Scientist: What surface does this nanobody cover on its target, the FAD assembly factor SdhE from Rhodobacterales?

The target sequence is: MTDVEINTLKRLRLRSWRRGMKEMDLILGSYADAHLADLDAGTIELYEEMLTENDQELYRWVSGQAAPPPRFAPLVSEITAHMSDGLNKSRSS

The starting nanobody is: QVQLQESGGGLVQPGGSLRLSCAASGSTSIILLMGWYRQPPGKQREWVATILANGEPYYADSVKGRFAISRDNAKNTVYLQMNDLKPEDTAVYYCNALDGYSMSWGQGTQVTVSS

The predicted pose of the binder on its target:
């Protein structure tokens, strides 16, 4: 991974954790910490585009109150899956 | 619409412990987050702890090491084990939950830490 790629991931993690609504901080920040480094370059660009959306709209998409734009649907599905992934894994410490 | 019922509040001496429970009913989807906020007397509601559906817990700095959040997925219930309680923990504690449709709030349970 190049230095540019490392800095991009670090910046996007910070933006994911700094949403101004605790629930959105936890949803996007925990997803970014767990998965962002595994995304391909095209999906990273799409993730960055999604982060520019209004937090109220992101919340509605992730909570299922509204369908996301089709280009974001796979990403939103991945975020929702991340939120439930721990049902298959027990971790201590 | 998810409905939340808190229990377990009460009066306790400093250094004591309480365990809060909050049962969720009426959800037709997975509950993405469950957590606790509190409102101290005369102050604004503040975040305490949240647990994700994946089991990852998160805490406010003021309660780290003293409070433990957990959930029982079979019962759709979240718990807050509160240890080493201090007078500043006195508050109405509110459960919240985010399902795939909305954020829901309980009615609150009073915790009083005083001699």
């Amino acid at each position: 991974m190049t230095d540019v790629e490392i800095n991009t991931l670090k910046r996007l993690r910070l933006r994911s954790w700094r949403r101004g609504m605790k629930e959105m901080d936890l949803i996007l920040g925990s997803y970014a910490d767990a998965h962002l480094a595994d995304l391909d370059a095209g999906t990273i660009e799409l993730y960055e585009e999604m982060l520019t959306e209004n937090d109220q709209e992101l919340y509605r998409w992730v909570s299922g109150q509204a369908a996301p734009p089709p280009r974001f649907a796979p990403l939103v599905s991945e975020i929702t899956a991340h939120m439930s992934d721990g049902l298959n894994k027990s971790r201590s410490s | 619409q998810v409905q939340l019922q808190e229990s377990g509040g009460g009066l306790v001496q400093p250094g004591g412990s309480l365990r809060l429970s909050c049962a969720a009913s009426g959800s037709t989807s997975i509950i993405l987050l469950m957590g606790w906020y509190r409102q101290p007397p005369g102050k604004q509601r503040e975040w305490v702890a949240t647990i994700l559906a994946n089991g990852e817990p998160y805490y406010a700095d003021s309660v780290k090491g003293r409070f433990a959040i957990s959930r029982d997925n079979a019962k759709n219930t979240v718990y807050l084990q509160m240890n080493d309680l201090k007078p500043e923990d006195t508050a109405v504690y509110y459960c919240n939950a985010l399902d795939g449709y909305s954020m829901s709030w309980g009615q609150g349970t009073q915790v009083t830490v005083s001699s």

Colleague: It covers a largely helical patch. With each chain numbered sequentially, that means the target's K22, E23, L26 and I27, a stretch from Y59 to Q65, and another around M83. All the structures and outcomes here are computed, not measured.

Scientist: Each trial mutates the template, the best nanobody so far. What does L52F in CDR2 do?

Colleague: Predicted affinity is higher. The leucine touches only the target's M83, whereas phenylalanine also reaches L26 and S30. A few contacts shift elsewhere, but the larger ring plausibly helps by bridging two hydrophobic parts of the site. L52F enters the template.

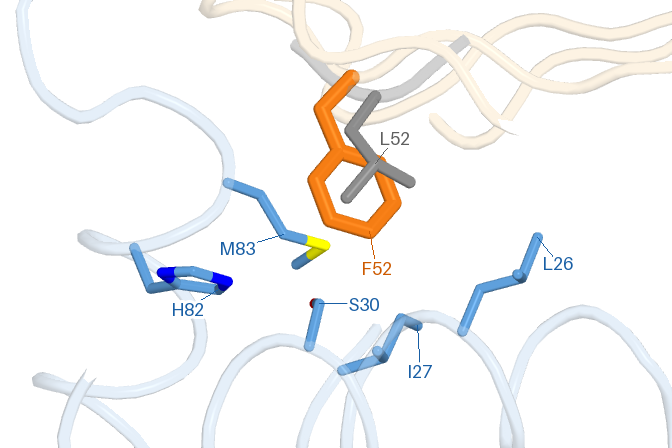
L52F is shown with the old side chain in gray, the new one in orange, and target residues L26, I27, S30, H82 and M83 in blue. Each close-up shows one of several predicted models, with close polar atoms joined by dashes; the text counts only contacts that most of the models share.

Scientist: What about L32T in CDR1?

Colleague: The modelled interface deteriorates sharply. Leucine rests against the target's M83, while threonine meets G64 and hydrogen-bonds to the S63 backbone in a shifted pose. The new bond apparently cannot replace the hydrophobic contact, and L32 stays.

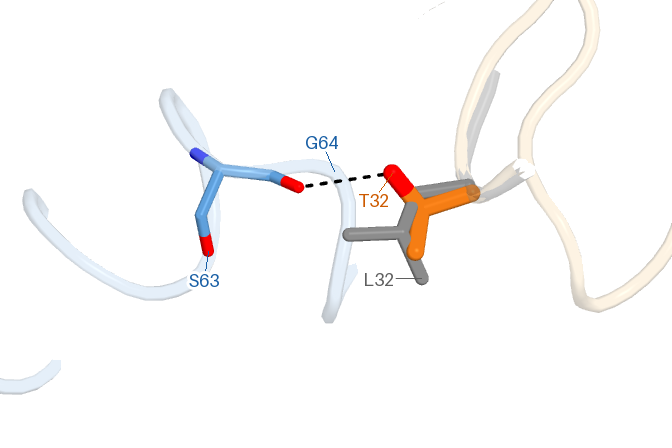
L32T is shown near target S63 and G64, with the old binder laid onto the new pose.

Scientist: And Y58L/S102T, in CDR2 and CDR3?

Colleague: The pair scores below the template. The nanobody's Y58 lies against the target's L26 and S30, and leucine keeps only L26. Position 102 merely grazes the target with either side chain. Losing the ring may be the cost, though the two mutations aren't separated.

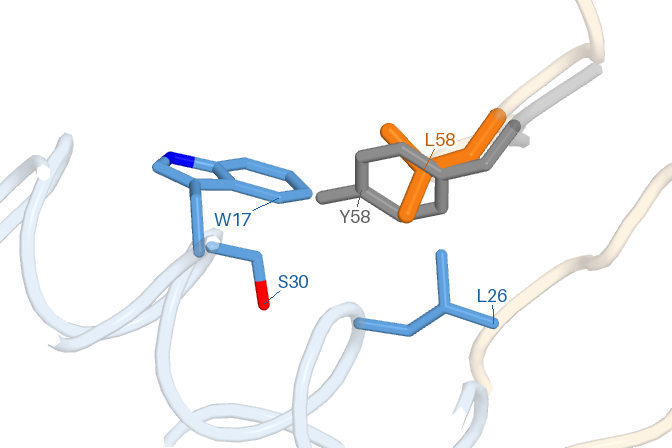
Y58L is shown with target W17, L26 and S30.

Scientist: How does T50Y/Y101W fare, again in CDR2 and CDR3?

Colleague: Predicted affinity is essentially unchanged. At 50, threonine touches only the target's L26, while tyrosine adds K22 and E23, hydrogen-bonding to the latter. At 101, a glancing contact with Q65 gives way to tryptophan lying against M21, M24, D55, Q56 and Y59. However, the nanobody's N96 loses its hydrogen bond to E23, which may offset the gains. Neither mutation is kept.

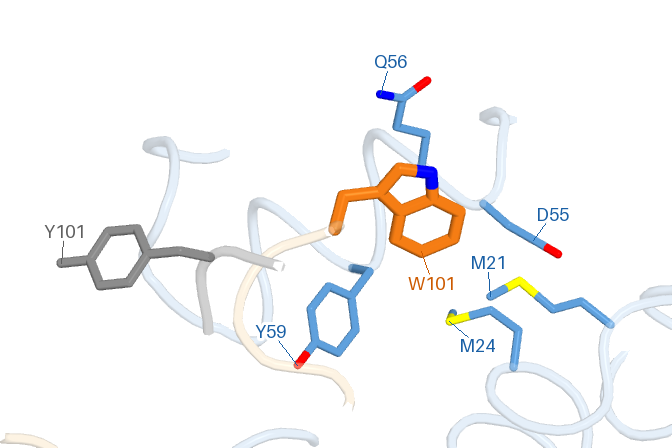
Y101W is shown with target M21, M24, D55, Q56 and Y59, with the old binder laid onto the new pose.

Scientist: What happens with L98N in CDR3?

Colleague: It is less likely to bind, by the model. Both side chains touch the target's Y59, and the variant adds a backbone hydrogen bond there. I infer that this aromatic ring is better matched by a nonpolar leucine than by an amide.

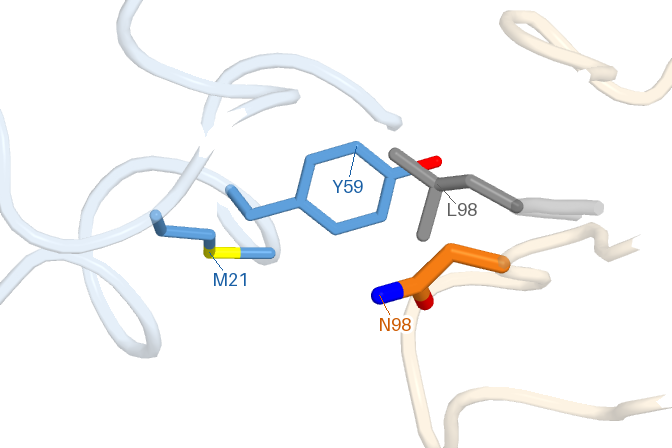
L98N is shown with target M21 and Y59, with the old binder laid onto the new pose.

Scientist: And A53N in CDR2?

Colleague: It scores level with the template. Alanine and asparagine both touch the target's S84 and make a backbone-to-backbone hydrogen bond with M83. That bond needs no particular side chain, which may explain the tolerance.

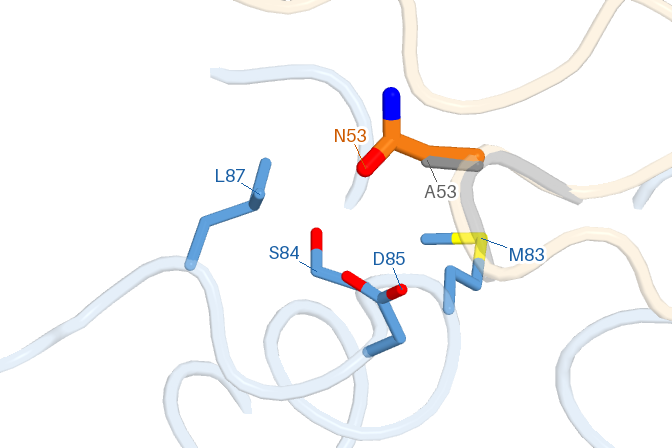
A53N is shown with target M83, S84, D85 and L87.

Scientist: What does Y58D do?

Colleague: Predicted affinity is far lower. The tyrosine covers the target's L26 and S30, but the aspartate variant has no reliable placement, so I can't describe its contacts. A short, charged side chain is probably a poor partner for L26.

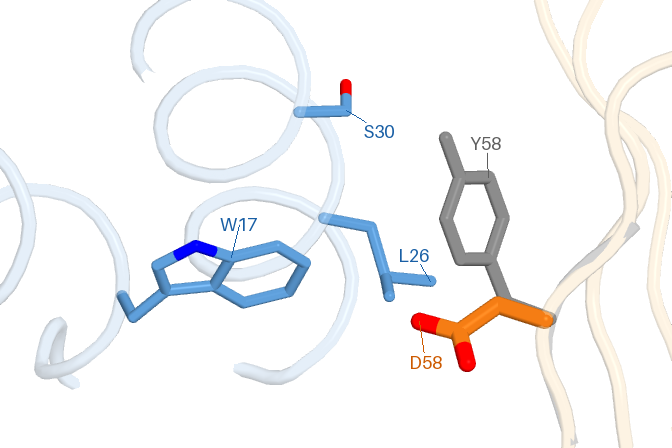
Y58D is shown near target W17, L26 and S30, with the variant laid onto the earlier design's pose.

Scientist: How about L33E in CDR1?

Colleague: This scores far below the template. The leucine sits against the target's E23 and I27, and with glutamate the complex can't be modelled with confidence. Putting a negative charge between another glutamate and a hydrophobic residue is a likely cause.

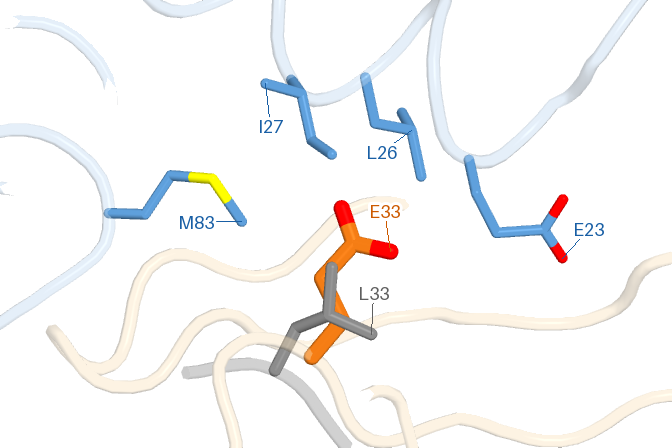
L33E is shown with target E23, L26, I27 and M83.

Scientist: And I30V, in the same loop?

Colleague: The modelled interface is about as good as before. Isoleucine only brushes the target's L87, and the shorter valine makes no consistent contact. There seems to be little to lose at this edge, and the template keeps I30.

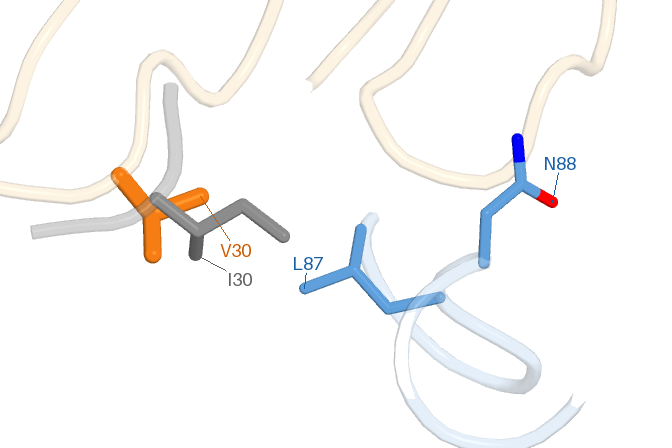
I30V is shown near target L87 and N88.

Scientist: What comes of L98R/S102D in CDR3?

Colleague: Predicted affinity drops. Arginine keeps the leucine's contact with the target's Y59 and extends to M21 and E23, while aspartate loses the serine's faint contact with Y59 and Q65. The nanobody's N96 also loses its hydrogen bond to E23. Arginine may disturb that arrangement despite its complementary charge, but either mutation could be responsible.

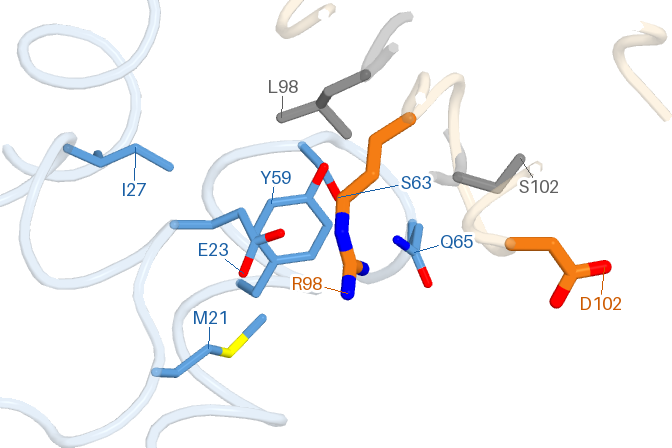
L98R/S102D is shown with target M21, E23, I27, Y59, S63 and Q65.

Scientist: What about T50F?

Colleague: By the model, binding becomes less likely. Phenylalanine extends the threonine's contact with the target's L26 to K22 and E23. The nanobody's N54 gains a hydrogen bond to the D85 backbone, but its L33 loses touch with E23. The ring may crowd that glutamate without offering the hydrogen bond tyrosine does, although the tyrosine trial also includes Y101W, so the comparison is uncertain.

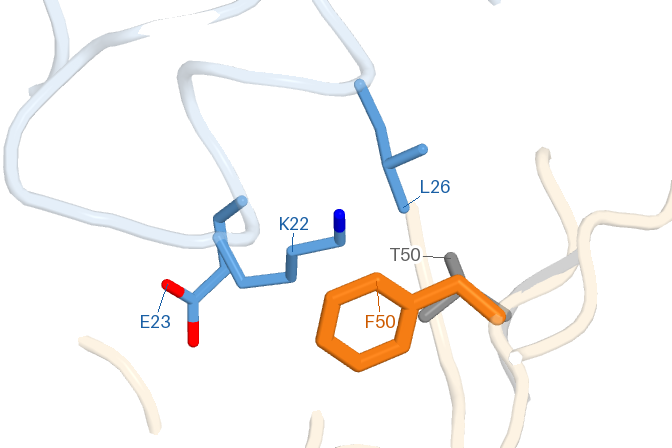
T50F is shown with target K22, E23 and L26.

Scientist: And S102F?

Colleague: Predicted affinity holds steady. Serine skims the target's Y59 and Q65, and phenylalanine finds no lasting partner. The added bulk seems to go unused, so it isn't adopted.

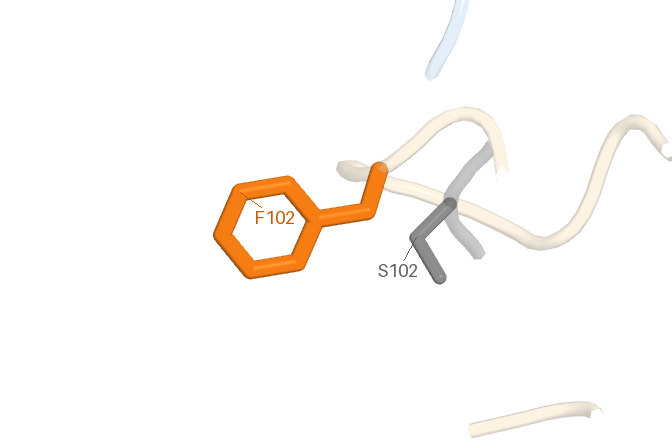
S102F is shown with the old binder laid onto the new pose and no target residue close enough to draw.

Scientist: What does G100N do in CDR3?

Colleague: It scores about the same as the template. Glycine and asparagine both make only marginal contact with the target's S63, G64 and Q65. The nanobody's Y58 loses its contact with S30, at no evident cost. G100 remains.

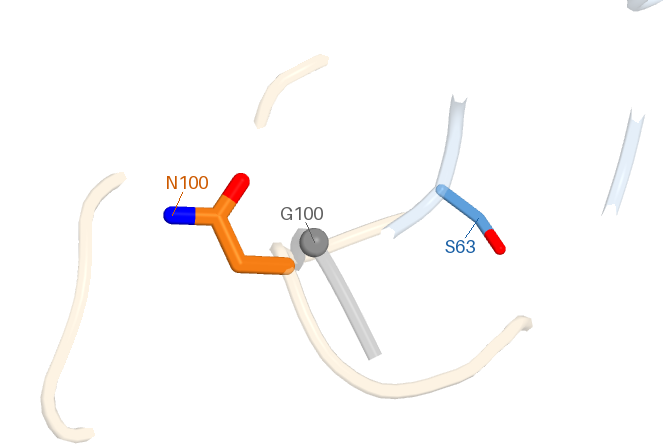
G100N is shown near target S63.

Scientist: How does N54P in CDR2 turn out?

Colleague: It is much less likely to bind, by the model. The asparagine hydrogen-bonds to the backbone of the target's H82, pairs backbone to backbone with M83, and touches S84 and D85. The proline variant yields no trustworthy pose. Proline lacks both a backbone NH and a side-chain amide and restricts the loop's shape, so it probably cannot sustain those bonds.

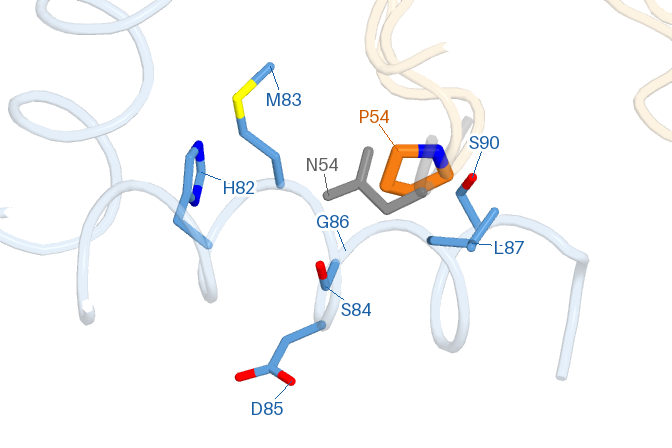
N54P is shown with target H82, M83, S84, D85, G86, L87 and S90.

Scientist: And A53L/Y58F, both in CDR2?

Colleague: The modelled interface improves. Leucine touches the target's S84 as alanine does, though its backbone bond to M83 is absent in this prediction. Phenylalanine keeps the tyrosine's contacts with L26 and S30, so the hydroxyl looks dispensable. Greater hydrophobicity may help, but the contacts don't explain the gain or single out either mutation. Both join the template.

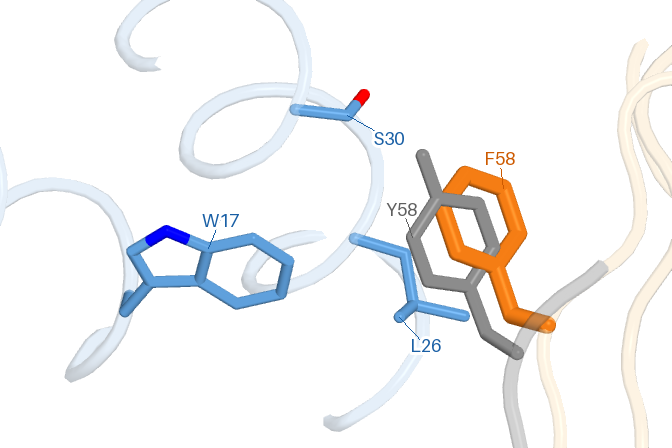
Y58F is shown with target W17, L26 and S30.

Scientist: What about F52V?

Colleague: Predicted affinity falls steeply. In this template, phenylalanine spans the target's L26, I27 and M83, while valine reaches only M83. The nanobody's L32 also trades M83 for Y59, and its W47 loses L26. Together with the leucine result, this suggests the position needs enough bulk to bridge the hydrophobic patch. F52 stays.

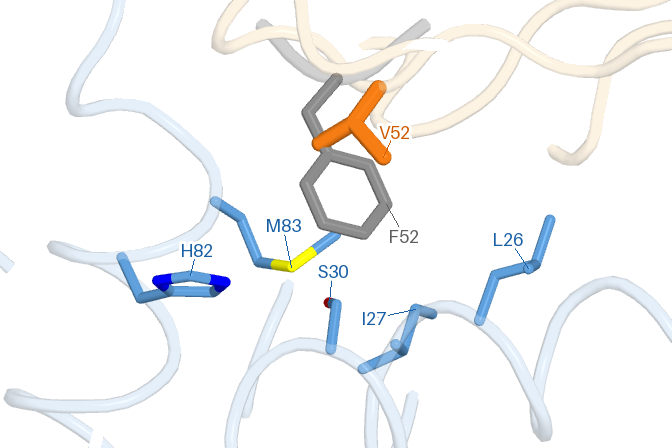
F52V is shown with target L26, I27, S30, H82 and M83.

Scientist: And S102G?

Colleague: It scores above the template. Serine has no regular contact in this background, glycine lightly touches the target's Y59 and Q65, and the nanobody's L98 gains contact with S63. Glycine's flexibility may let CDR3 settle more closely, though such small contact changes leave the reason uncertain. The mutation is kept.

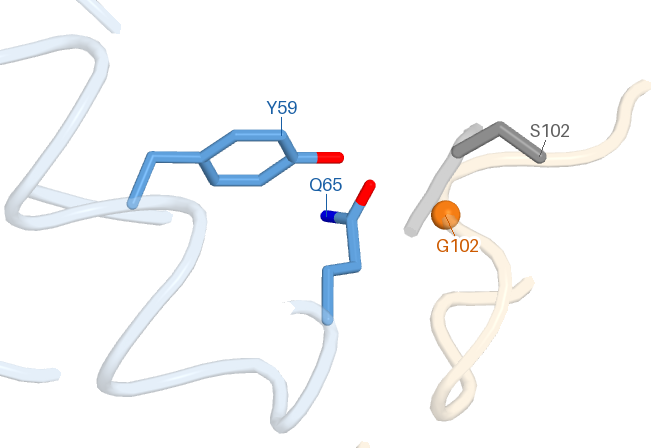
S102G is shown with target Y59 and Q65, with the old binder laid onto the new pose.

Scientist: Which design comes out best overall?

Colleague: The one carrying L52F/A53L/Y58F/S102G. It scores far above the starting nanobody, and its interface is confidently predicted, with the backbone bond between its L53 and the target's M83 present.

Its sequence is: QVQLQESGGGLVQPGGSLRLSCAASGSTSIILLMGWYRQPPGKQREWVATIFLNGEPFYADSVKGRFAISRDNAKNTVYLQMNDLKPEDTAVYYCNALDGYGMSWGQGTQVTVSS

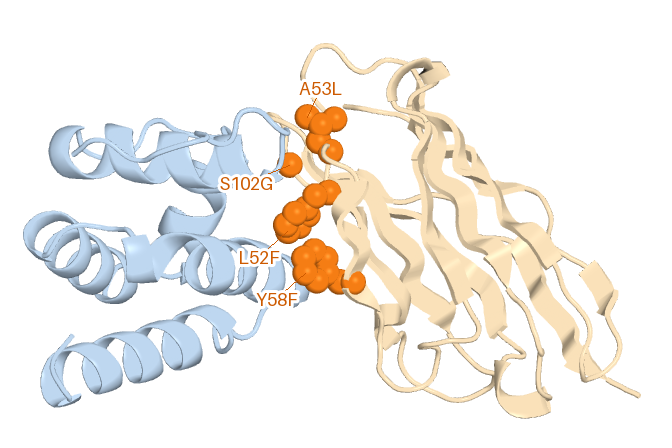
The final complex is shown with the target in pale blue, the binder in pale orange, and side chains that differ from the start as orange spheres.

Scientist: So what does this target want from a binder?

Colleague: The predictions favor hydrophobic cover for the target's L26, I27 and M83. On the nanobody, that means a large ring at 52, an aromatic at 58, and leucines at 32 and 33. They also favor leucine at 98 against the target's Y59, and glycine at 102.

Polar contacts flank that core. The nanobody's 53 and 54 pair with the M83 backbone, its N54 also bonds to H82, and its Y37 and N96 hydrogen-bond to E23, though those last two positions are never mutated here. Positions 30, 53 and 100 tolerate the substitutions tried.

The predictions argue against acidic residues at 33 or 58, proline at 54, a small side chain at 52, small polar ones at 32 or 98, and phenylalanine at 50. Extra contacts alone don't raise predicted affinity, and they seem most useful where they extend the hydrophobic core and leave the surrounding hydrogen bonds intact.